Interviewer: Which surface does this minibinder cover? Its target is a pentapeptide repeat-containing protein from Legionella israelensis, or possibly one domain of it.

Target sequence: MLNWCVAICLTTSKATGINWTTLNWPHIRLSSPFQFYNSIISHSSFYGLELQELIIEACIAHDVDFREADLRRANFKQTDFEKSQFVHTNLYGADFTEAHSYSIDPTQNDIKKAKFSLPDAIHLLDGFEIQIIG

Starting binder: DQLDLYMKAFEKAYEKMLRQGSKTATAVVPDDENDQDIFATVTRRGGMLLLTARTEPRRRRRR

The two are predicted to dock like this:
């Protein structure tokens, strides 16, 4: 696998507690998205990684560390992000269509051009400690 | 470390692909801590490798 352009895709996988920041990058160049479909990736870390166009679709991503990551134009469709951390995360153009339980402070993350679905988009207000009555 | 298991599985699949002279191969690595097996497939497309994996629970208890 040395000196290849590499794409990684996990489907229907239980891949929990993985610290992706420890992946040895010197001999692998990721030229297209890291992909997760229909998988459980809870308790994992993508801290500080540059993963533009990352795909995490239809996944359970509970308690995942996305702090300091570059996730521009990521596909996060239909994924459950309960307790996942987005702090100083570049989410420009990211797609959260039908995603759930995310807590993303718009003042601490770049969410310009990102897509969100109702009703879950109300979670963008979590950091303001307000009550939403409906 | 589950990441090491995934990488080991991909390496096994890659070596199998080379031995068989094929463009794709699958290897299986046990993941005992999670009671599952990792099925890793390596596919060559020109100058690029696609590393695809899935997991399967090892077995079902009888009812």

Designer: It covers the target's N-terminal stretch. The binder's third strand pairs with the target's backbone from Cys5 to Thr12, while its first helix lies against a hydrophobic patch formed by the target's Leu10, Ala15, Ile18, Trp20 and Leu23. All structures here are modeled, and every verdict on binding is a prediction drawn from scoring those models, not a measurement. Each trial mutates the best design so far, the parent sequence.

Interviewer: What happens when the binder's Leu50 changes to Lys?

Designer: Predicted binding is improved, and this becomes the parent sequence. Leu50, on the pairing strand, rests against the target's Ala7, whereas lysine only grazes it. A charged side chain may suit a partly exposed position, but the contacts don't explain the gain.

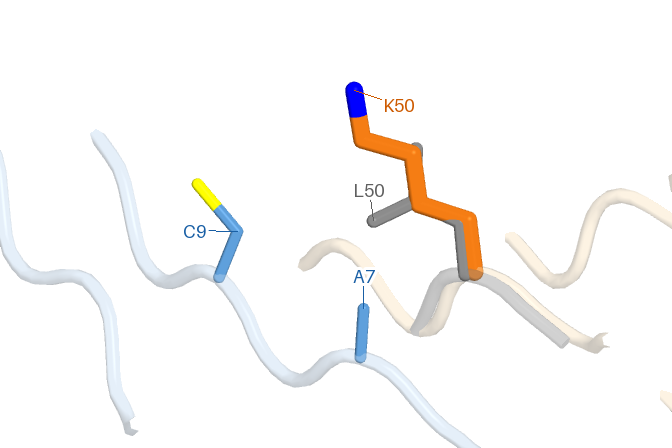
Leu50 to Lys near the target's Ala7 and Cys9, with the old side chain gray, the new one orange and target residues blue. Each close-up shows one of several predicted models, with close polar atoms joined by dashes; only those that persist from model to model count as bonds in the text.

Interviewer: And its neighbor, Leu49 to His?

Designer: Predicted affinity decreases. Histidine keeps the backbone hydrogen bonds to the target's Cys5 and Ala7 and still meets Trp4, but loses Met1. The binder's Tyr14 and Arg44 also lose their contacts with Trp4, so the polar ring may unsettle this cluster.

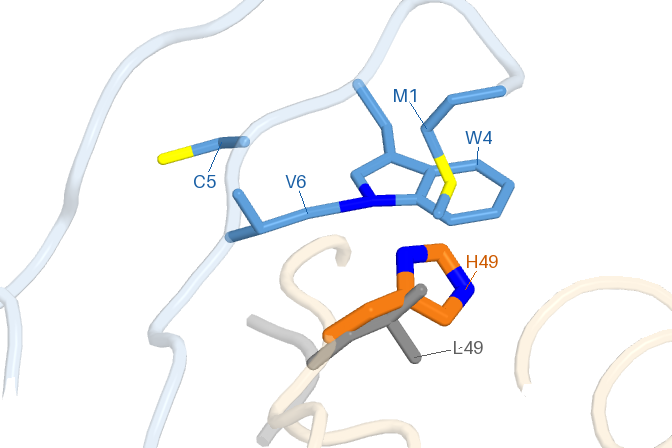
Leu49 to His beside the target's Met1, Trp4, Cys5 and Val6.

Interviewer: How does Leu49 to Val compare?

Designer: It is also expected to be a weaker binder, so Leu49 stays. Valine preserves the strand pairing and touches the target's Val6, but gives up Met1 and Trp4, probably because it is shorter. The binder's Tyr14 again loses its hydrogen bond to Trp4.

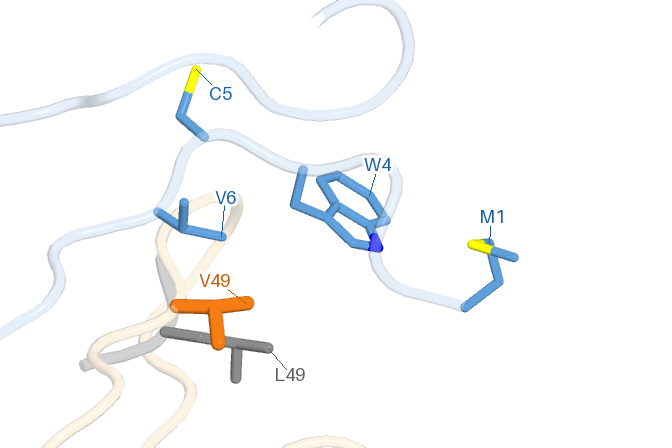
Leu49 to Val with the target's Met1, Trp4, Cys5 and Val6.

Interviewer: What about Tyr14 to Phe together with Leu51 to Val?

Designer: Predicted binding is greatly reduced. On the binder's helix, Phe14 lies against the target's Trp4 but has no hydroxyl to hydrogen-bond with it. On the strand, Val51 keeps the target's Val6 but no longer reaches Ile8. New helix contacts with the target's Trp25 don't compensate, and either mutation could be responsible.

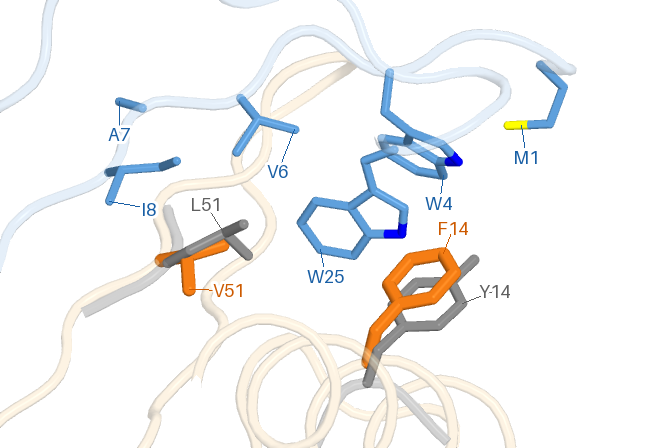
Tyr14 to Phe and Leu51 to Val among the target's Met1, Trp4, Val6, Ala7, Ile8 and Trp25.

Interviewer: What does Tyr6 to Phe do?

Designer: Predicted affinity increases, and Phe6 joins Lys50 in the parent sequence. This helix position keeps its packing against the target's Leu10, Ala15 and Ile18, while giving up a hydrogen bond to the backbone of Lys14. I infer that a wholly nonpolar ring suits this greasy spot better. The binder's Leu49 also picks up the target's Val6.

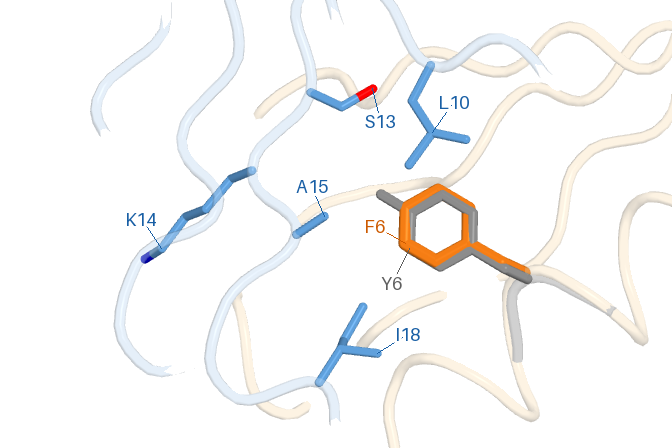
Tyr6 to Phe next to the target's Leu10, Ser13, Lys14, Ala15 and Ile18.

Interviewer: Suppose we combine Phe6 to Gln with Leu51 to Met?

Designer: That variant is far inferior by the score. The model cannot place it reliably, so its contacts are unknown. Glutamine replaces a ring on the target's Leu10, Ala15 and Ile18 with a polar amide, and methionine is more flexible than the leucine covering Val6 and Ile8. Their effects can't be separated.

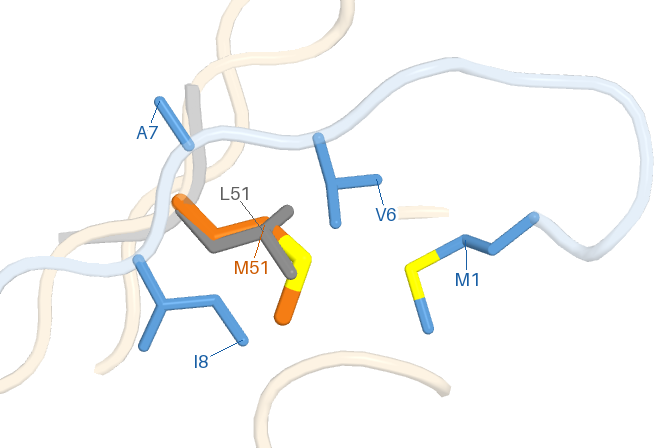
Leu51 to Met, with the variant laid onto the earlier design's pose, near the target's Met1, Val6, Ala7 and Ile8.

Interviewer: How does Tyr14 to His fare?

Designer: Predicted binding is reduced. Tyrosine leans on the target's Met1 and Trp4 and hydrogen-bonds to the latter. Histidine merely brushes Met1 and Leu2, suggesting that the smaller ring cannot span the gap from the helix.

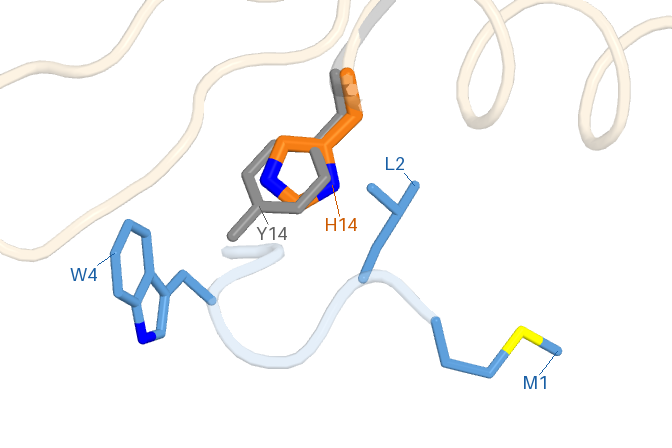
Tyr14 to His with the target's Met1, Leu2 and Trp4.

Interviewer: And Thr55 to Leu, at the far end of the pairing strand?

Designer: Predicted affinity decreases sharply, and no dependable bound arrangement emerges. In the parent sequence, Thr55 hydrogen-bonds through its backbone to the target's Thr12 and Ser13, and through its hydroxyl to the backbone of Lys14. Leucine has no hydroxyl and may be too bulky for this polar loop.

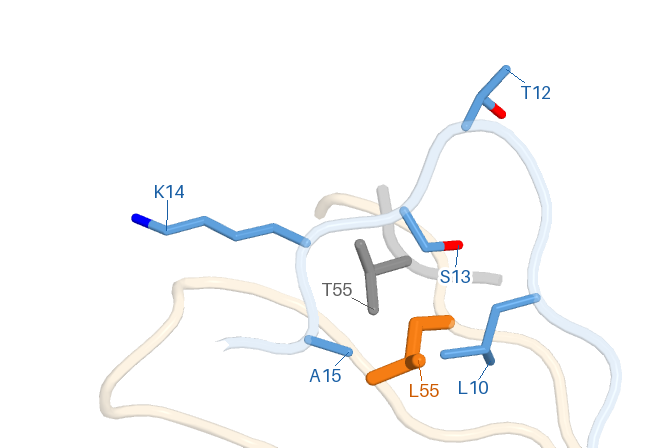
Thr55 to Leu beside the target's Leu10, Thr12, Ser13, Lys14 and Ala15.

Interviewer: What comes of Leu49 to Ile with Lys50 to Pro?

Designer: This is expected to be a much weaker binder, and its placement is uncertain. Proline lacks an amide hydrogen and could distort the strand between the binder's Leu49 and Leu51, which both pair with the target. Isoleucine might also fit Met1 and Trp4 poorly. Neither is tested alone.

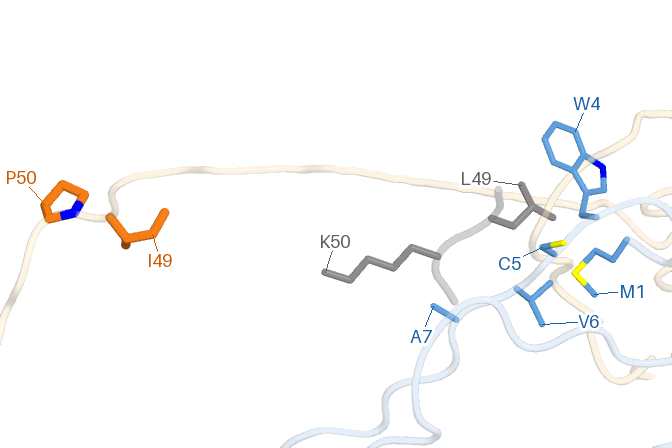
Leu49 to Ile and Lys50 to Pro, with the variant laid onto the earlier design's pose, by the target's Met1, Trp4, Cys5, Val6 and Ala7.

Interviewer: And Lys50 to Trp?

Designer: It is inferior by the score. Tryptophan makes fuller contact with the target's Ala7, while the binder's Tyr14 stops packing against Trp4. As with the starting leucine, covering that small alanine seems to bring no benefit in itself.

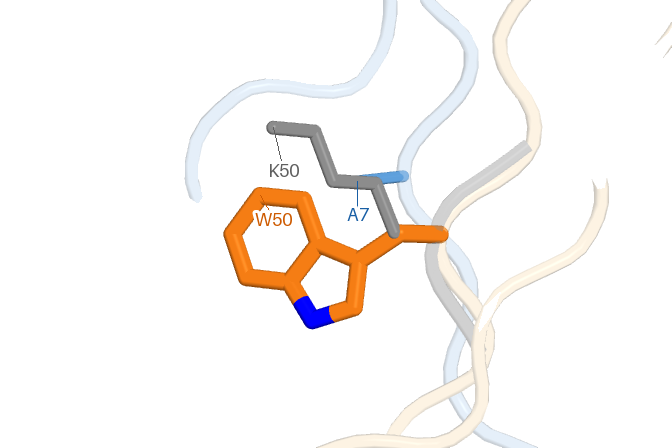
Lys50 to Trp next to the target's Ala7.

Interviewer: Back on the helix, what does Leu3 to Lys give?

Designer: Predicted binding is heavily reduced. Leucine nestles among the target's Ile18, Trp20 and Leu23. Lysine keeps Ile18 and Leu23 and adds hydrogen bonds to Thr22, but loses Trp20. Those bonds apparently don't repay the cost of bringing a charge to a hydrophobic patch.

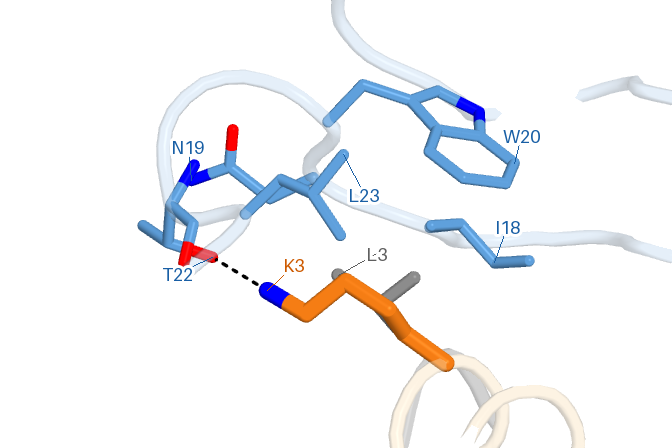
Leu3 to Lys among the target's Ile18, Asn19, Trp20, Thr22 and Leu23.

Interviewer: What about Leu49 to His again, now that the parent sequence has Phe6?

Designer: Predicted binding is essentially unchanged, and Leu49 is retained. Histidine keeps the backbone pairing but loses the target's Met1, Trp4 and Val6. This time the binder's Phe10 and Glu11 move onto Trp4, which may offset the losses. The same mutation can evidently score differently in a different background.

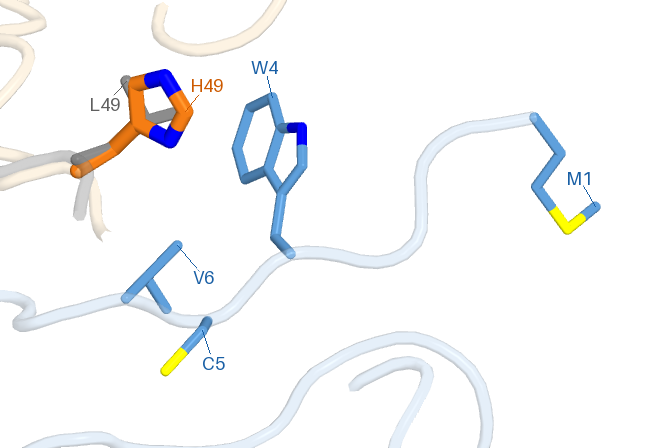
Leu49 to His in the Phe6 design, with the target's Met1, Trp4, Cys5 and Val6.

Interviewer: How about Met48 to Tyr with Lys50 to Leu?

Designer: The pair is expected to be a stronger binder and becomes the parent sequence. Met48 touches only the target's Ser31, whereas tyrosine's broad ring also covers Cys5 and Ala7. Leu50 regains its original contact with Ala7. The wider coverage plausibly helps, but no variant isolates Tyr48, so the credit belongs to the pair.

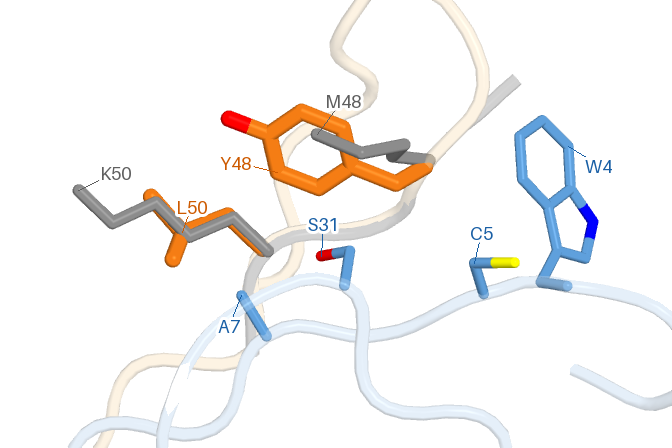
Met48 to Tyr and Lys50 to Leu near the target's Trp4, Cys5, Ala7 and Ser31.

Interviewer: What happens with Leu3 to Trp?

Designer: Predicted affinity decreases steeply. Tryptophan keeps leucine's partners and also reaches the target's Ile8, Leu10 and Phe34. However, the binder's Phe6 loses Ile18 and its Met7 loses Leu23. The big ring probably props the helix away from the patch.

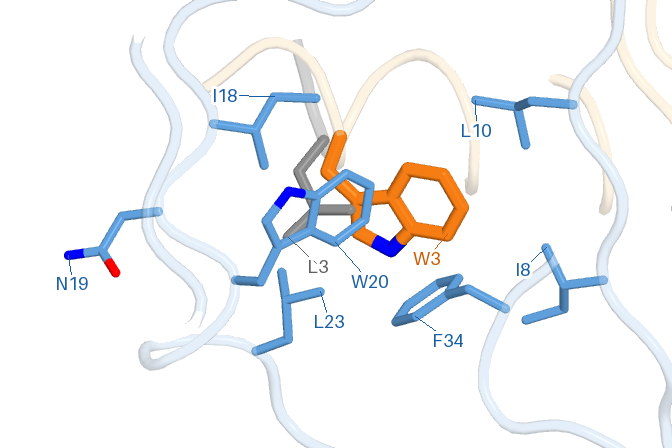
Leu3 to Trp amid the target's Ile8, Leu10, Ile18, Asn19, Trp20, Leu23 and Phe34.

Interviewer: And Leu3 to Tyr alongside Leu51 to Phe?

Designer: By the score, it is much inferior. Tyr3 meets the same target residues as leucine, while Phe51 keeps Val6 but loses Met1 and Ile8. The binder's Tyr14 and Tyr48 shed contacts too. Crowding is a reasonable guess, though either ring could cause it.

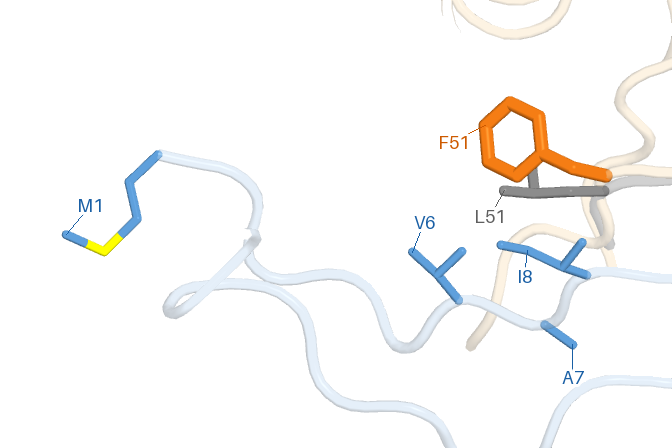
Leu51 to Phe beside the target's Met1, Val6, Ala7 and Ile8.

Interviewer: What is the effect of Arg54 to Ser?

Designer: Predicted binding is reduced. At this strand position, both side chains only skim the target's Thr11, Thr12 and Ser13, so the contacts offer no explanation.

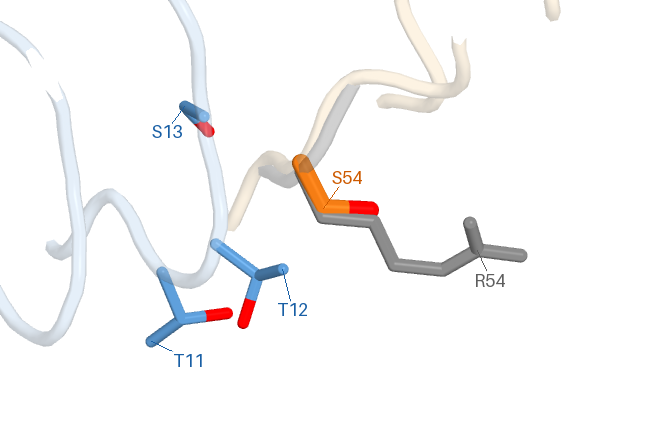
Arg54 to Ser near the target's Thr11, Thr12 and Ser13.

Interviewer: And Glu11 to Tyr, on the helix?

Designer: Predicted affinity stays about level, so Glu11 remains. Glutamate hardly meets the target's Met1, while tyrosine settles against Trp4. Meanwhile the binder's Tyr14 loses its hydrogen bond to Trp4, and Arg44 its packing there. It looks like an even trade.

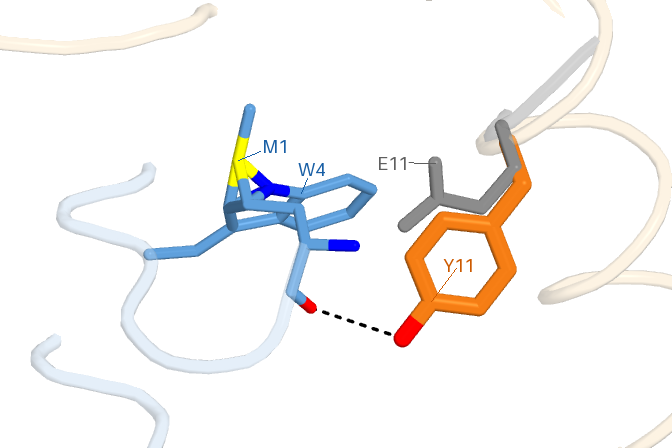
Glu11 to Tyr with the target's Met1 and Trp4.

Interviewer: What about Phe10 to His?

Designer: It is expected to be a far weaker binder. Phenylalanine presses on the target's Met1, which histidine scarcely reaches. The binder's Leu49 also loses Met1, and Tyr14 its bond to Trp4. Phe10 may support the packing between the binder's own helix and strands, which a polar ring would do less well.

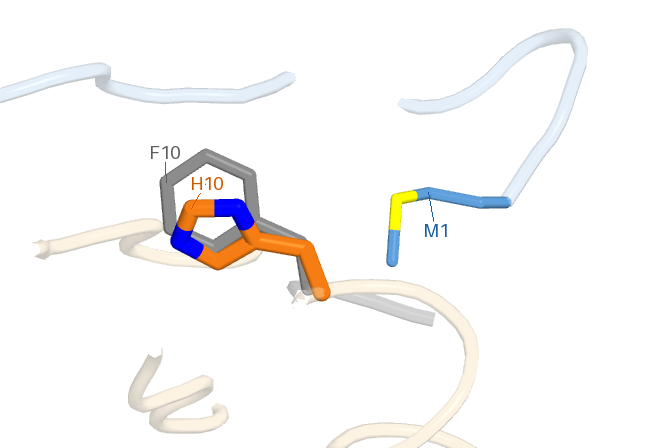
Phe10 to His next to the target's Met1.

Interviewer: Which design comes out best overall?

Designer: The one carrying Tyr6 to Phe and Met48 to Tyr, with position 50 back at leucine. It is far superior to the start by the score, and its modeled interface is confident.

Final binder: DQLDLFMKAFEKAYEKMLRQGSKTATAVVPDDENDQDIFATVTRRGGYLLLTARTEPRRRRRR

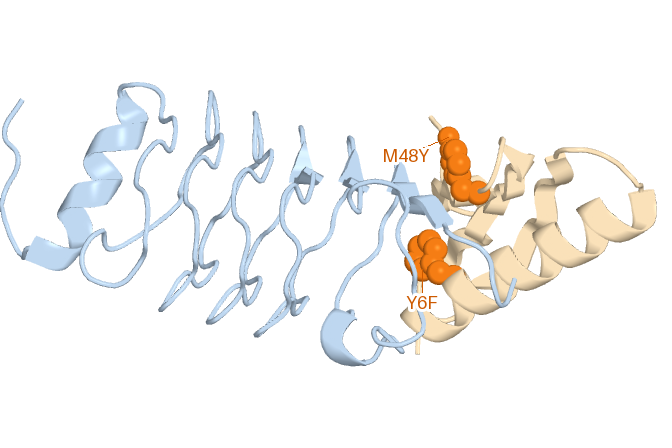
The whole final complex, with the target pale blue, the binder pale orange and side chains that differ from the start as orange spheres.

Interviewer: So what does this target want from a binder?

Designer: The predictions favor an unbroken strand pairing through the binder's Leu49, Leu51, Ala53 and Thr55, with threonine's small hydroxyl side chain at the target's Lys14 loop. Leucine suits 49 and 51, facing the target's Met1, Trp4, Val6 and Ile8, although 51 is only ever changed alongside another position. Tyr48 does well paired with Leu50, and position 50 also accepts lysine.

On the binder's helix, they favor a medium-sized aliphatic residue at 3 and phenylalanine at 6 for the patch around the target's Ile18, plus Phe10 and Tyr14 by Met1 and Trp4. They argue against charge or bulk at 3, histidine at 10 or 14, valine at 49, tryptophan at 50, serine at 54, leucine at 55 and, tentatively, proline within the strand. Extra contacts seem worth little when they displace the ones their neighbors already make.